# A nanobody against the helix and strand surface of a winged helix-turn-helix regulator

The nanobody studied here covers a patch made up of a helix, a neighboring strand and a short stretch of loop. The patch belongs to a winged helix-turn-helix transcriptional regulator from an Actinomycetes bacterium, and the sequence used may represent only one domain of that protein. All structures and effects on binding are computed estimates, and none has been tested by experiment.

Target sequence: MSYTDLGKATGLSTSAVHQRVKRLEQRGLIQGYGATINHAEVGLPLTAFISIRPIDPSQPDDCPERLEGITEIESCWSVAGEESYVLKVRSTTPHALEELLARIRSAANVSTRTTIVLSTYYENRPLS

Starting nanobody: EVQLVESGGGLVQAGGSLRLSCVASGITGNRGYMAWYRQPPGNERDWVATILGGKTYLADSVKGRFTVSRDNAKNTLYLQMNSLEPEDTATYYCWDLYEDIWGQGTLVTVSS

The two are predicted to dock like this:
């Protein structure tokens, strides 16, 4: 989306849009830009949320660092509850997802509980 | 507590058919993710089929011969096995993804 397009949507001049976007970036409210991808069209039709819990809680909690190299993990959140983290992953097939779970368990020494997405009704909607 | 119980295994001649059932009790009786695996004698457990909501997935070795389906009202997963070959001899296990649990298995023996 161009600054001209944003100007049309907001009623601001292109120069005013530039200034406001820059201010948001400087404040950390805009952390980056990216495209929205149709994951089914690029061969990643399966989405799952994986709750993980360290098998040995006496060890340092470094699960996000241990998992950083697994590119199927789109998001990793620290959460309250019985599990310590929730991962959002994208995968190709059910079998590939099962193999991914094994890789996650091994890399971070965690147990997993997986919720698979059956349908997406909306996702990443702009807050307004 | 979720429990999985398989049934329908037995002895069948090559070319024959069997239908396996896996009855789930507990909280998994919806459009979940369930699978069939099999363990041939003396071998590791191999993936056979998966149902995910309304979609089905089959291993290449069984495509065209096996069908997986689910009766949500009965919380039952089925594996229809047609054109059975001696290589299909195995203990067949039902697996539930959400709880990560397995049934005890049902033995299928295909004689030549």
């Amino acid at each position: 989306m161009s600054y001209t397009d944003l100007g049309k949507a907001t009623g601001l001049s292109t120069s005013a849009v530039h200034q406001r976007v820059k201010r948001l970036e400087q404040r950390g409210l805009i952390q980056g830009y990216g495209a929205t991808i149709n994951h089914a069209e690029v061969g990643l039709p399966l989405t799952a949320f994986i709750s993980i819990r360290p098998i040995d809680p006496s060890q340092p909690d470094d699960c996000p660092e241990r998992l950083e190299g697994i590119t199927e993990i789109e998001s990793c959140w620290s959460v309250a509850g019985e599990e310590s983290y929730v991962l959002k992953v994208r995968s190709t097939t059910p079998h590939a997802l099962e193999e991914l779970l094994a890789r996650i368990r091994s890399a971070a020494n965690v147990s997993t509980r997986t919720t698979i997405v059956l349908s997406t009704y909306y996702e990443n909607r702009p807050l307004s | 507590e979720v429990q999985l119980v398989e049934s329908g295994g037995g002895l069948v001649q090559a070319g024959g058919s069997l239908r396996l059932s896996c009855v789930a009790s507990g909280i998994t009786g919806n459009r979940g993710y369930m699978a069939w695996y099999r363990q041939p004698p003396g071998n590791e457990r191999d993936w056979v089929a998966t149902i995910l909501g309304g979609k089905t997935y089959l291993a290449d070795s069984v495509k065209g011969r096996f069908t997986v389906s689910r009766d949500n009202a009965k919380n039952t997963l089925y594996l229809q096995m047609n054109s059975l070959e001696p290589e299909d001899t195995a203990t067949y296990y039902c697996w539930d993804l959400y709880e990560d649990i397995w049934g005890q298995g049902t033995l299928v023996t295909v004689s030549s």

Numbering is sequential along each chain and follows no antibody scheme. In the starting model, binder Y33 (CDR1), T50 and Y57 (CDR2) gather around P94 of the target helix, while framework W47 lies against target H95. Target E98 accepts hydrogen bonds from binder Y33 and Y37 and touches binder W95. CDR3 meets the target strand at R113 and T114, and binder R31 and L52 reach target L118 in the loop.

Each trial makes substitutions in the parent, the best design up to that point, and is judged against it.

## Contacts with the helix and the strand

Trial 1 combines Y57F in CDR2 with Y98K in CDR3, and the predicted affinity declines. In the parent, binder Y57 rests on target P94 and binder Y98 on target R113 and T114. The variant cannot be placed reliably on the target, so its contacts are unknown and neither substitution can be singled out.

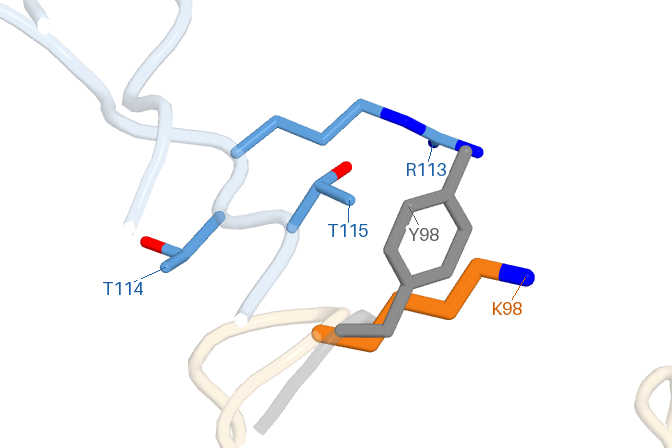
Y98K near target R113, T114 and T115, with the old side chain in gray, the new one in orange and target residues in blue. The close-ups each come from a single predicted structure, whose polar contacts are dashed; some don't hold up in repeat predictions, and the text doesn't count them.

In trial 2, the CDR3 variant L97I shows better predicted binding. The binder's leucine touches only target T114, whereas isoleucine also reaches the target's L97, L101 and I116. Binder Y98 gains a backbone-to-backbone hydrogen bond with target T114, and binder R31 leaves target L118. Branching closer to the backbone apparently fits the nonpolar surface between helix and strand. This variant becomes the parent.

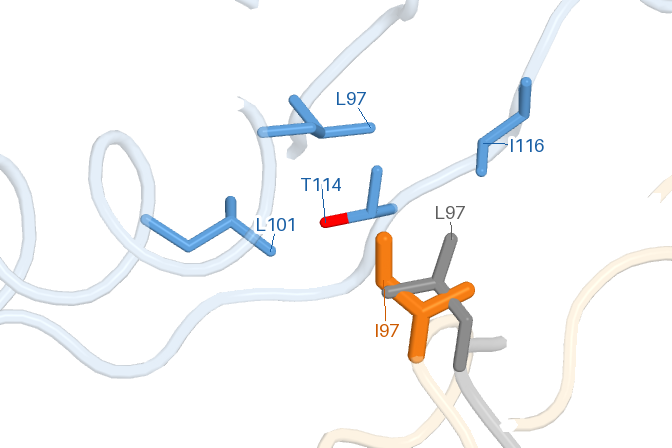
L97I among target L97, L101, T114 and I116.

When Y33V is introduced into CDR1 in trial 3, the modeled complex is about as tight as before. Valine gives up the tyrosine's packing on target P94 and its hydrogen bond to that residue's backbone, but still touches target I116. A smaller nonpolar side chain seems sufficient in this setting. The parent keeps Y33.

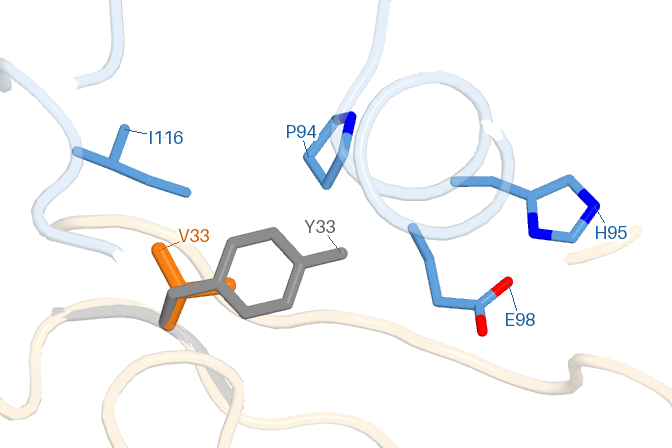
Y33V beside target P94, H95, E98 and I116.

In trial 4, L58Y in CDR2 together with Y98Q makes little difference to predicted binding, and neither is kept. Binder position 58 has no lasting target contact with either side chain. Glutamine at 98 loses the packing on target R113, and binder I97 slips off target T114. The backbone hydrogen bond from position 98 to T114 survives, which is plausible for a bond that needs no side-chain atoms.

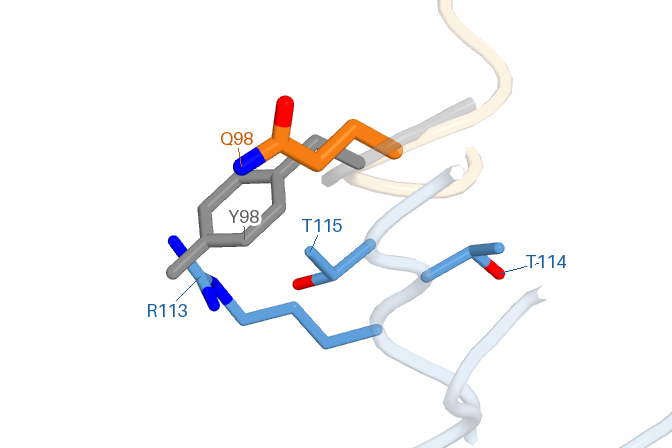
Y98Q alongside target R113, T114 and T115.

For Y98K alone, in trial 5, the computed affinity holds steady and the parent stays. Lysine replaces the ring's packing with a positive charge close to the equally positive target R113, yet the backbone bond to target T114 persists. This tolerance casts some suspicion on Y57F in trial 1, although that trial had a different parent.

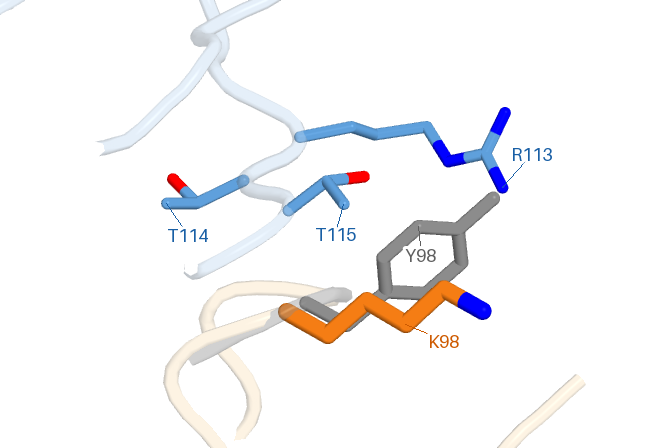
Y98K alongside target R113, T114 and T115.

## CDR3 along the helix face

Trial 6 pairs G53V in CDR2 with D100W in CDR3, and the variant shows essentially unchanged predicted binding. Binder position 53 only grazes target L118, whether as glycine or valine. At position 100, a salt bridge to target R105 gives way to an indole ring spread over target E98, L101, A102 and R105. The broader contact brings no net gain in this pairing, and the parent is retained.

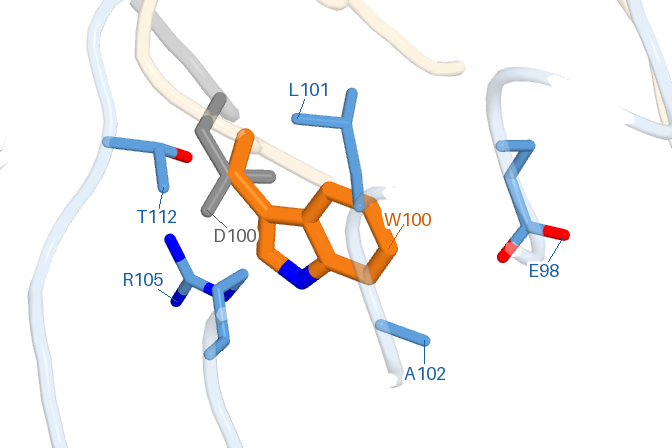
D100W with target E98, L101, A102, R105 and T112.

When T50M in CDR2 and I97S are introduced in trial 7, the complex is predicted to be weaker. The parent's T50 sits against target P94, and its I97 lies among target L97, L101, T114 and I116. Methionine might crowd the first site, and small, polar serine might leave the second unfilled. The model settles on no dependable arrangement, so both explanations remain conjecture.

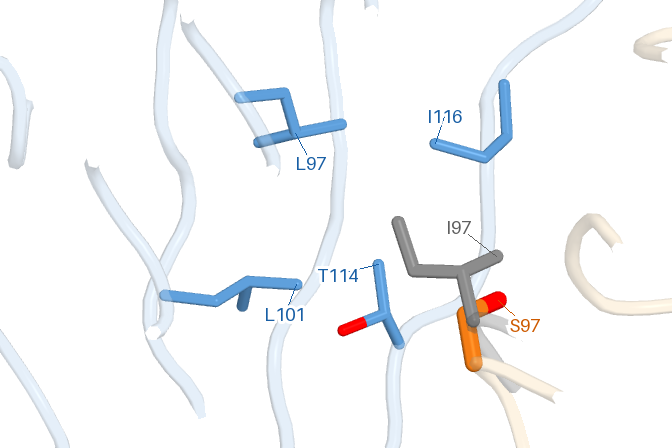
I97S with target L97, L101, T114 and I116.

In trial 8, the CDR3 pair W95F and D100Q makes predicted binding weaker. The first shrinks a ring that covers target E98 and L101, and the second removes the charge that pairs with target R105. Both could loosen the hold on the helix, but the variant's position is too uncertain to show which matters. The parent is unchanged.

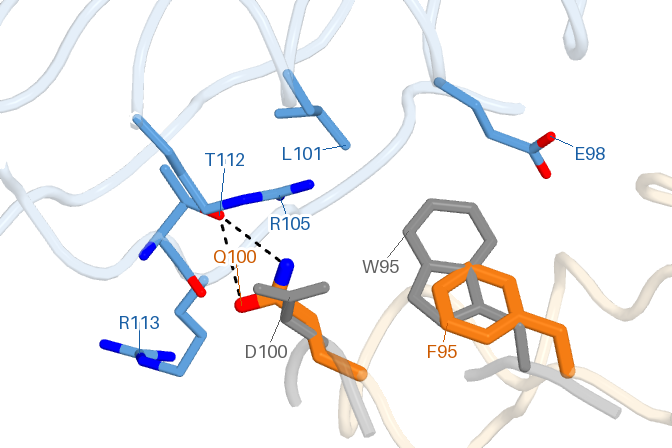
D100Q and W95F with target E98, L101, R105, T112 and R113.

For I97T, in trial 9, the predicted affinity stays about level. Threonine retains the contact with target T114 but loses isoleucine's contacts with target L97, L101 and I116. The contacts do not explain why this costs so little. Both residues branch at the beta carbon, so shape may count as much as nonpolar area. The parent keeps I97.

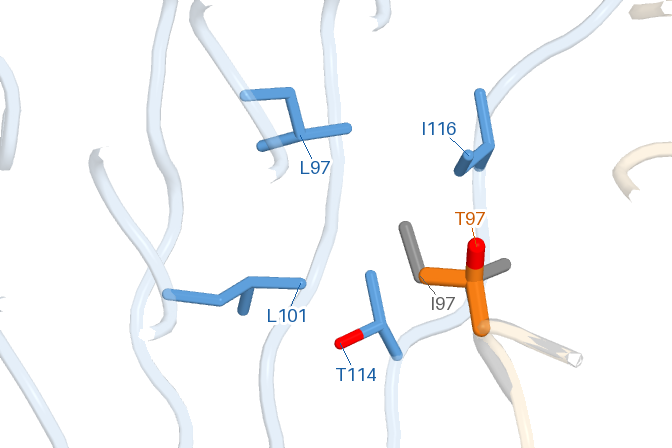
I97T with target L97, L101, T114 and I116.

## CDR1 and the neighboring loops

In trial 10, the variant carrying N30P in CDR1 and Y98Q shows much the same predicted binding, and it is set aside. Proline loses the asparagine's marginal contact with target L118. Glutamine again keeps the backbone bond to target T114 without packing on target R113. Binder E99 now merely rests against R113, its salt bridge gone, which suggests that this ion pair is dispensable.

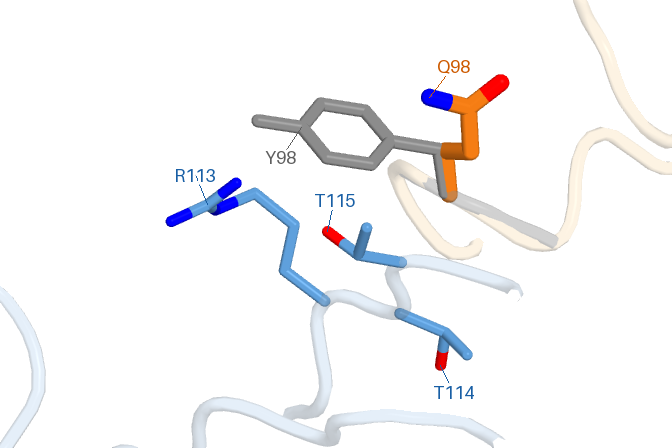
Y98Q next to target R113, T114 and T115.

When M34D in CDR1 and D100W are introduced in trial 11, the modeled complex is tighter, and both pass into the new parent. Tryptophan trades the salt bridge with target R105 for packing on target L101, A102 and R105. Elsewhere, binder L52 reaches target L46, and binder Y98 forms a hydrogen bond to target R113. Position 34 has no stable target contact before or after, so any effect of the aspartate is presumably indirect. Because D100W gave no gain alongside G53V, it cannot take sole credit here.

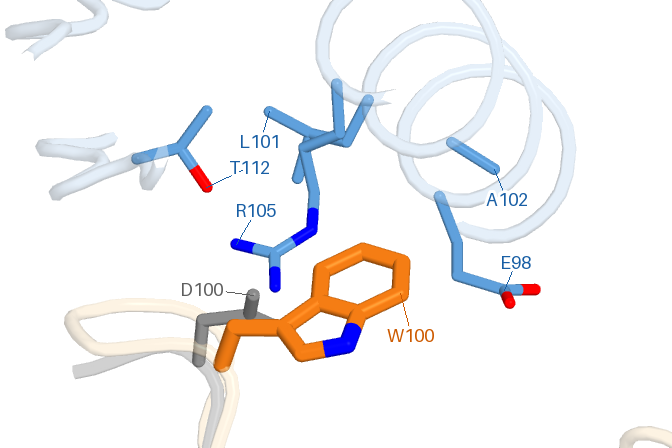
D100W with target E98, L101, A102, R105 and T112.

In trial 12, Y33G makes predicted binding much weaker, and the parent stands. Glycine has no side chain to replace the tyrosine's hydrogen bond to the target P94 backbone or its packing on target P94 and I116. No reliable complex emerges. Since valine was tolerated in an earlier parent, the likelier problem is the complete loss of bulk, or the added backbone flexibility, rather than the missing hydroxyl.

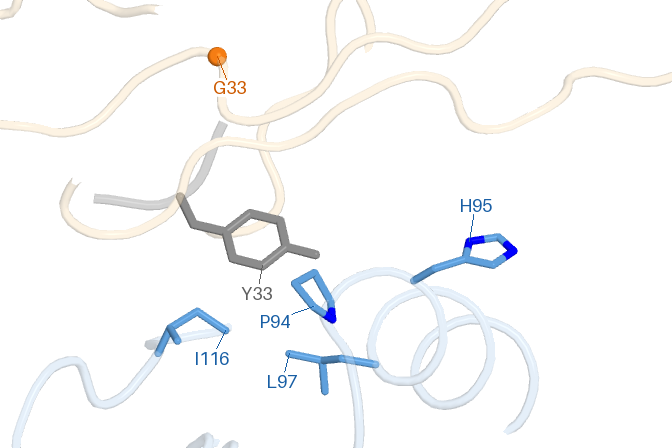
Y33G, laid onto the parent's pose, with target P94, H95, L97 and I116.

For Y57T, in trial 13, the computed affinity is little changed. Threonine no longer reaches target P94, and binder Y98 loses its hydrogen bond to target R113. Neither contact appears essential in this parent, which nevertheless keeps Y57.

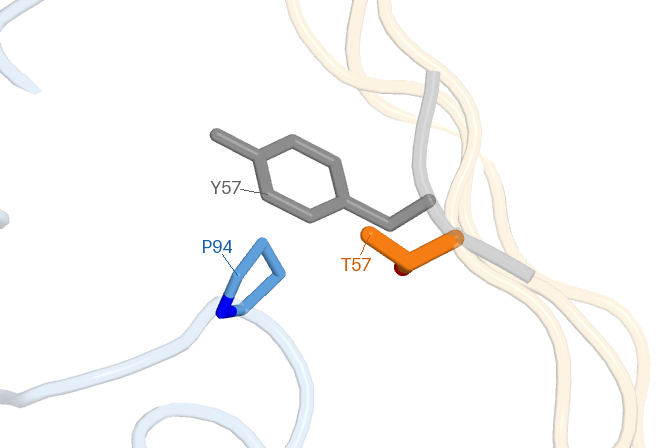
Y57T near target P94.

In trial 14, the CDR1 variant G32P shows better predicted binding and becomes the parent. Glycine has no settled target contact, whereas the proline ring lies against target L118. Binder I97 gains a backbone hydrogen bond to target T114, while the contacts of binder L52 with target L46 and of binder Y98 with target R113 disappear. Proline may help both by covering a nonpolar side chain and by stiffening the loop.

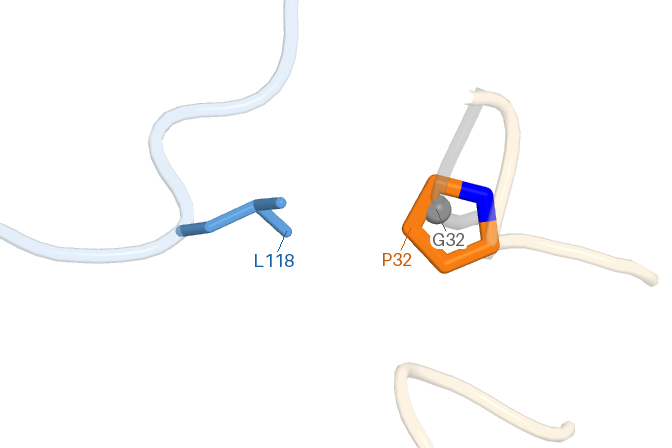
G32P near target L118.

## The helix ends and the adjoining strand

When Y57K and W100F are introduced in trial 15, the complex is predicted to be far weaker. The parent's Y57 touches target P94 at one end of the helix contact, and its W100 covers target L101, A102 and R105 at the other. Losing the Y57 contact was harmless with threonine, so the lysine's charge, the smaller ring at 100 or their combination may be responsible. Without a trustworthy model these cannot be separated, and neither substitution is kept.

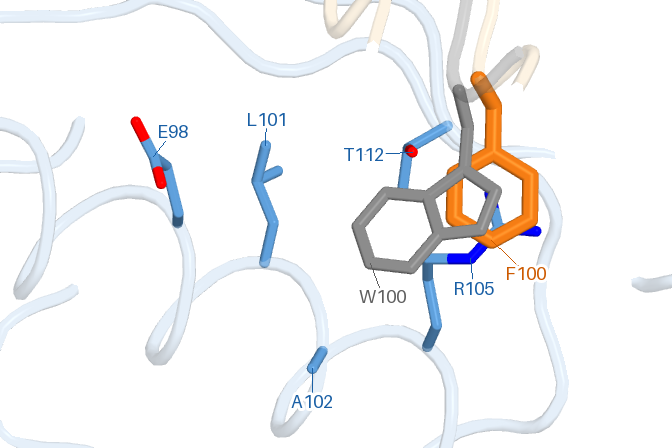
W100F, laid onto the parent's pose, with target E98, L101, A102, R105 and T112.

In trial 16, Y98R with W100D makes predicted binding weaker. Arginine preserves the backbone bond to target T114. Aspartate touches target R105 and restores the salt bridge, but leaves target L101 and A102 uncovered. Binder I97 also loses its backbone bond to T114. A regained salt bridge from binder E99 to target R113 and packing of binder L52 on target I116 evidently do not compensate, so the parent remains.

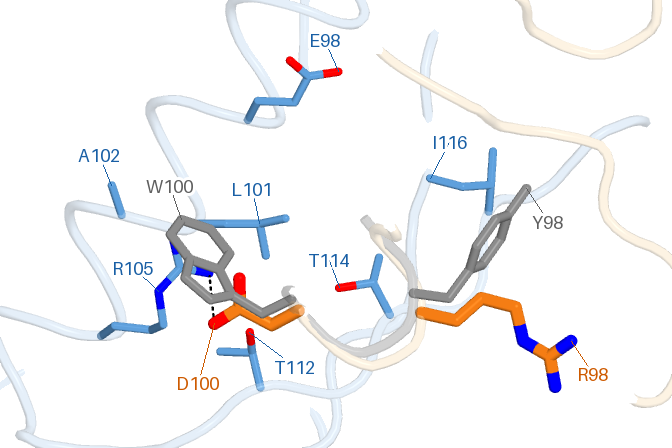
W100D and Y98R with target E98, L101, A102, R105, T112, T114 and I116.

For the Y33T and Y57L variant of trial 17, the predicted affinity declines sharply, and both are discarded. The parent's two tyrosines each touch target P94, and Y33 also packs on target E98 and I116 and hydrogen-bonds to E98 and the P94 backbone. The variant has no credible placement. Each position has accepted a smaller residue singly, so losing both rings may be too much, although these particular replacements could also be at fault.

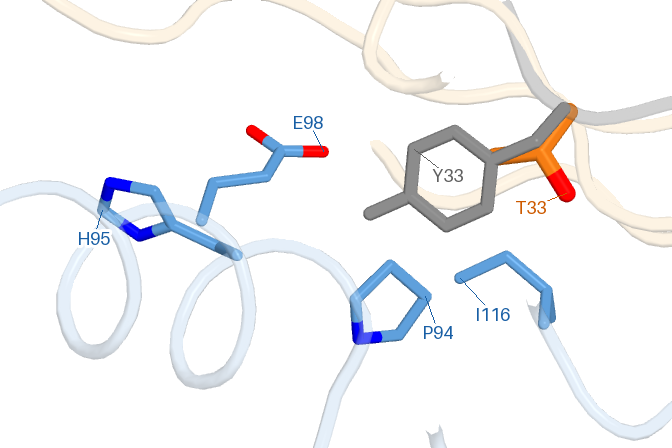
Y33T, laid onto the parent's pose, with target P94, H95, E98 and I116.

In trial 18, the variant with G53V and the CDR3 substitution E99D shows better predicted binding, and it becomes the parent. Valine brushes target L118, which the parent's glycine does not steadily reach. Aspartate lightly touches target T112 and R113, where glutamate skims only T112. Such faint contacts do not account for the gain, and the credit cannot be divided between the two.

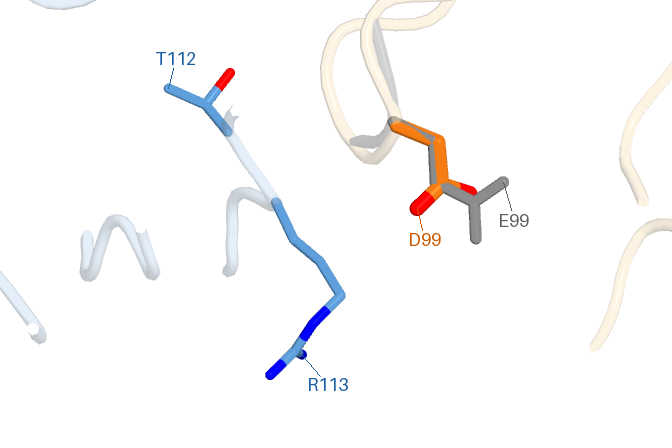
E99D near target T112 and R113.

When W100D is introduced alone in trial 19, the modeled complex is weaker, and W100 is retained. Aspartate touches target R105 and forms a salt bridge with it, but abandons target L101 and A102. This isolates position 100: in this parent, covering the helix's nonpolar face appears to be worth more than an exposed ion pair.

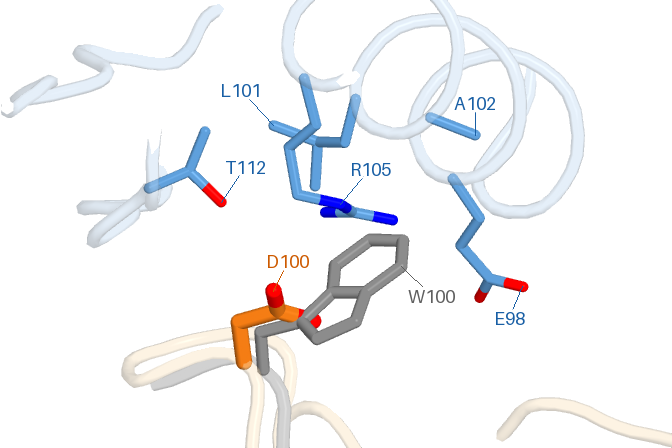
W100D with target E98, L101, A102, R105 and T112.

## The resulting interface

The best design is the one from trial 18, which carries G32P, M34D, G53V, L97I, E99D and D100W. It is predicted to bind far better than the starting nanobody, and its interface is modeled with confidence.

Final nanobody: EVQLVESGGGLVQAGGSLRLSCVASGITGNRPYDAWYRQPPGNERDWVATILVGKTYLADSVKGRFTVSRDNAKNTLYLQMNSLEPEDTATYYCWDIYDWIWGQGTLVTVSS

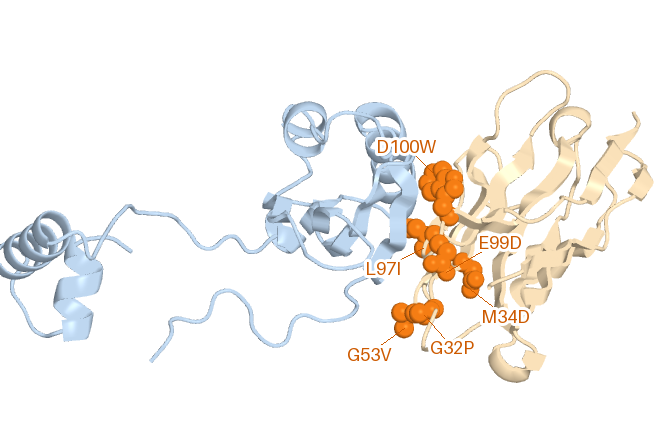
The whole final complex, with the target in pale blue, the binder in pale orange and side chains that differ from the start as orange spheres.

The predictions favor nonpolar cover of the helix and the adjoining strand. Binder position 97 does well with beta-branched isoleucine against target L97, L101 and T114, with threonine tolerated. Position 100 favors tryptophan across target L101, A102 and R105 in the later designs, and position 32 favors proline against target L118. The backbones of binder 97 and 98 hydrogen-bond to target T114, while the side chain at 98 seems comparatively free to vary.

At the start of the helix, binder Y33, T50 and Y57 surround target P94, and binder W47 meets target H95. Target E98 takes hydrogen bonds from binder Y33, Y37 and T50 and lies against binder W95. Position 33 appears to need some bulk, though not necessarily a ring. Binder Y37 and W47 are never varied, so their importance is inferred from contacts alone.

The predictions argue against glycine at 33, against replacing both tyrosines at 33 and 57 together, and against trading W100 for a salt bridge to target R105. Substitutions at 50 and 95, serine at 97 and phenylalanine at 100 also call for caution, although each fares poorly only as part of a pair.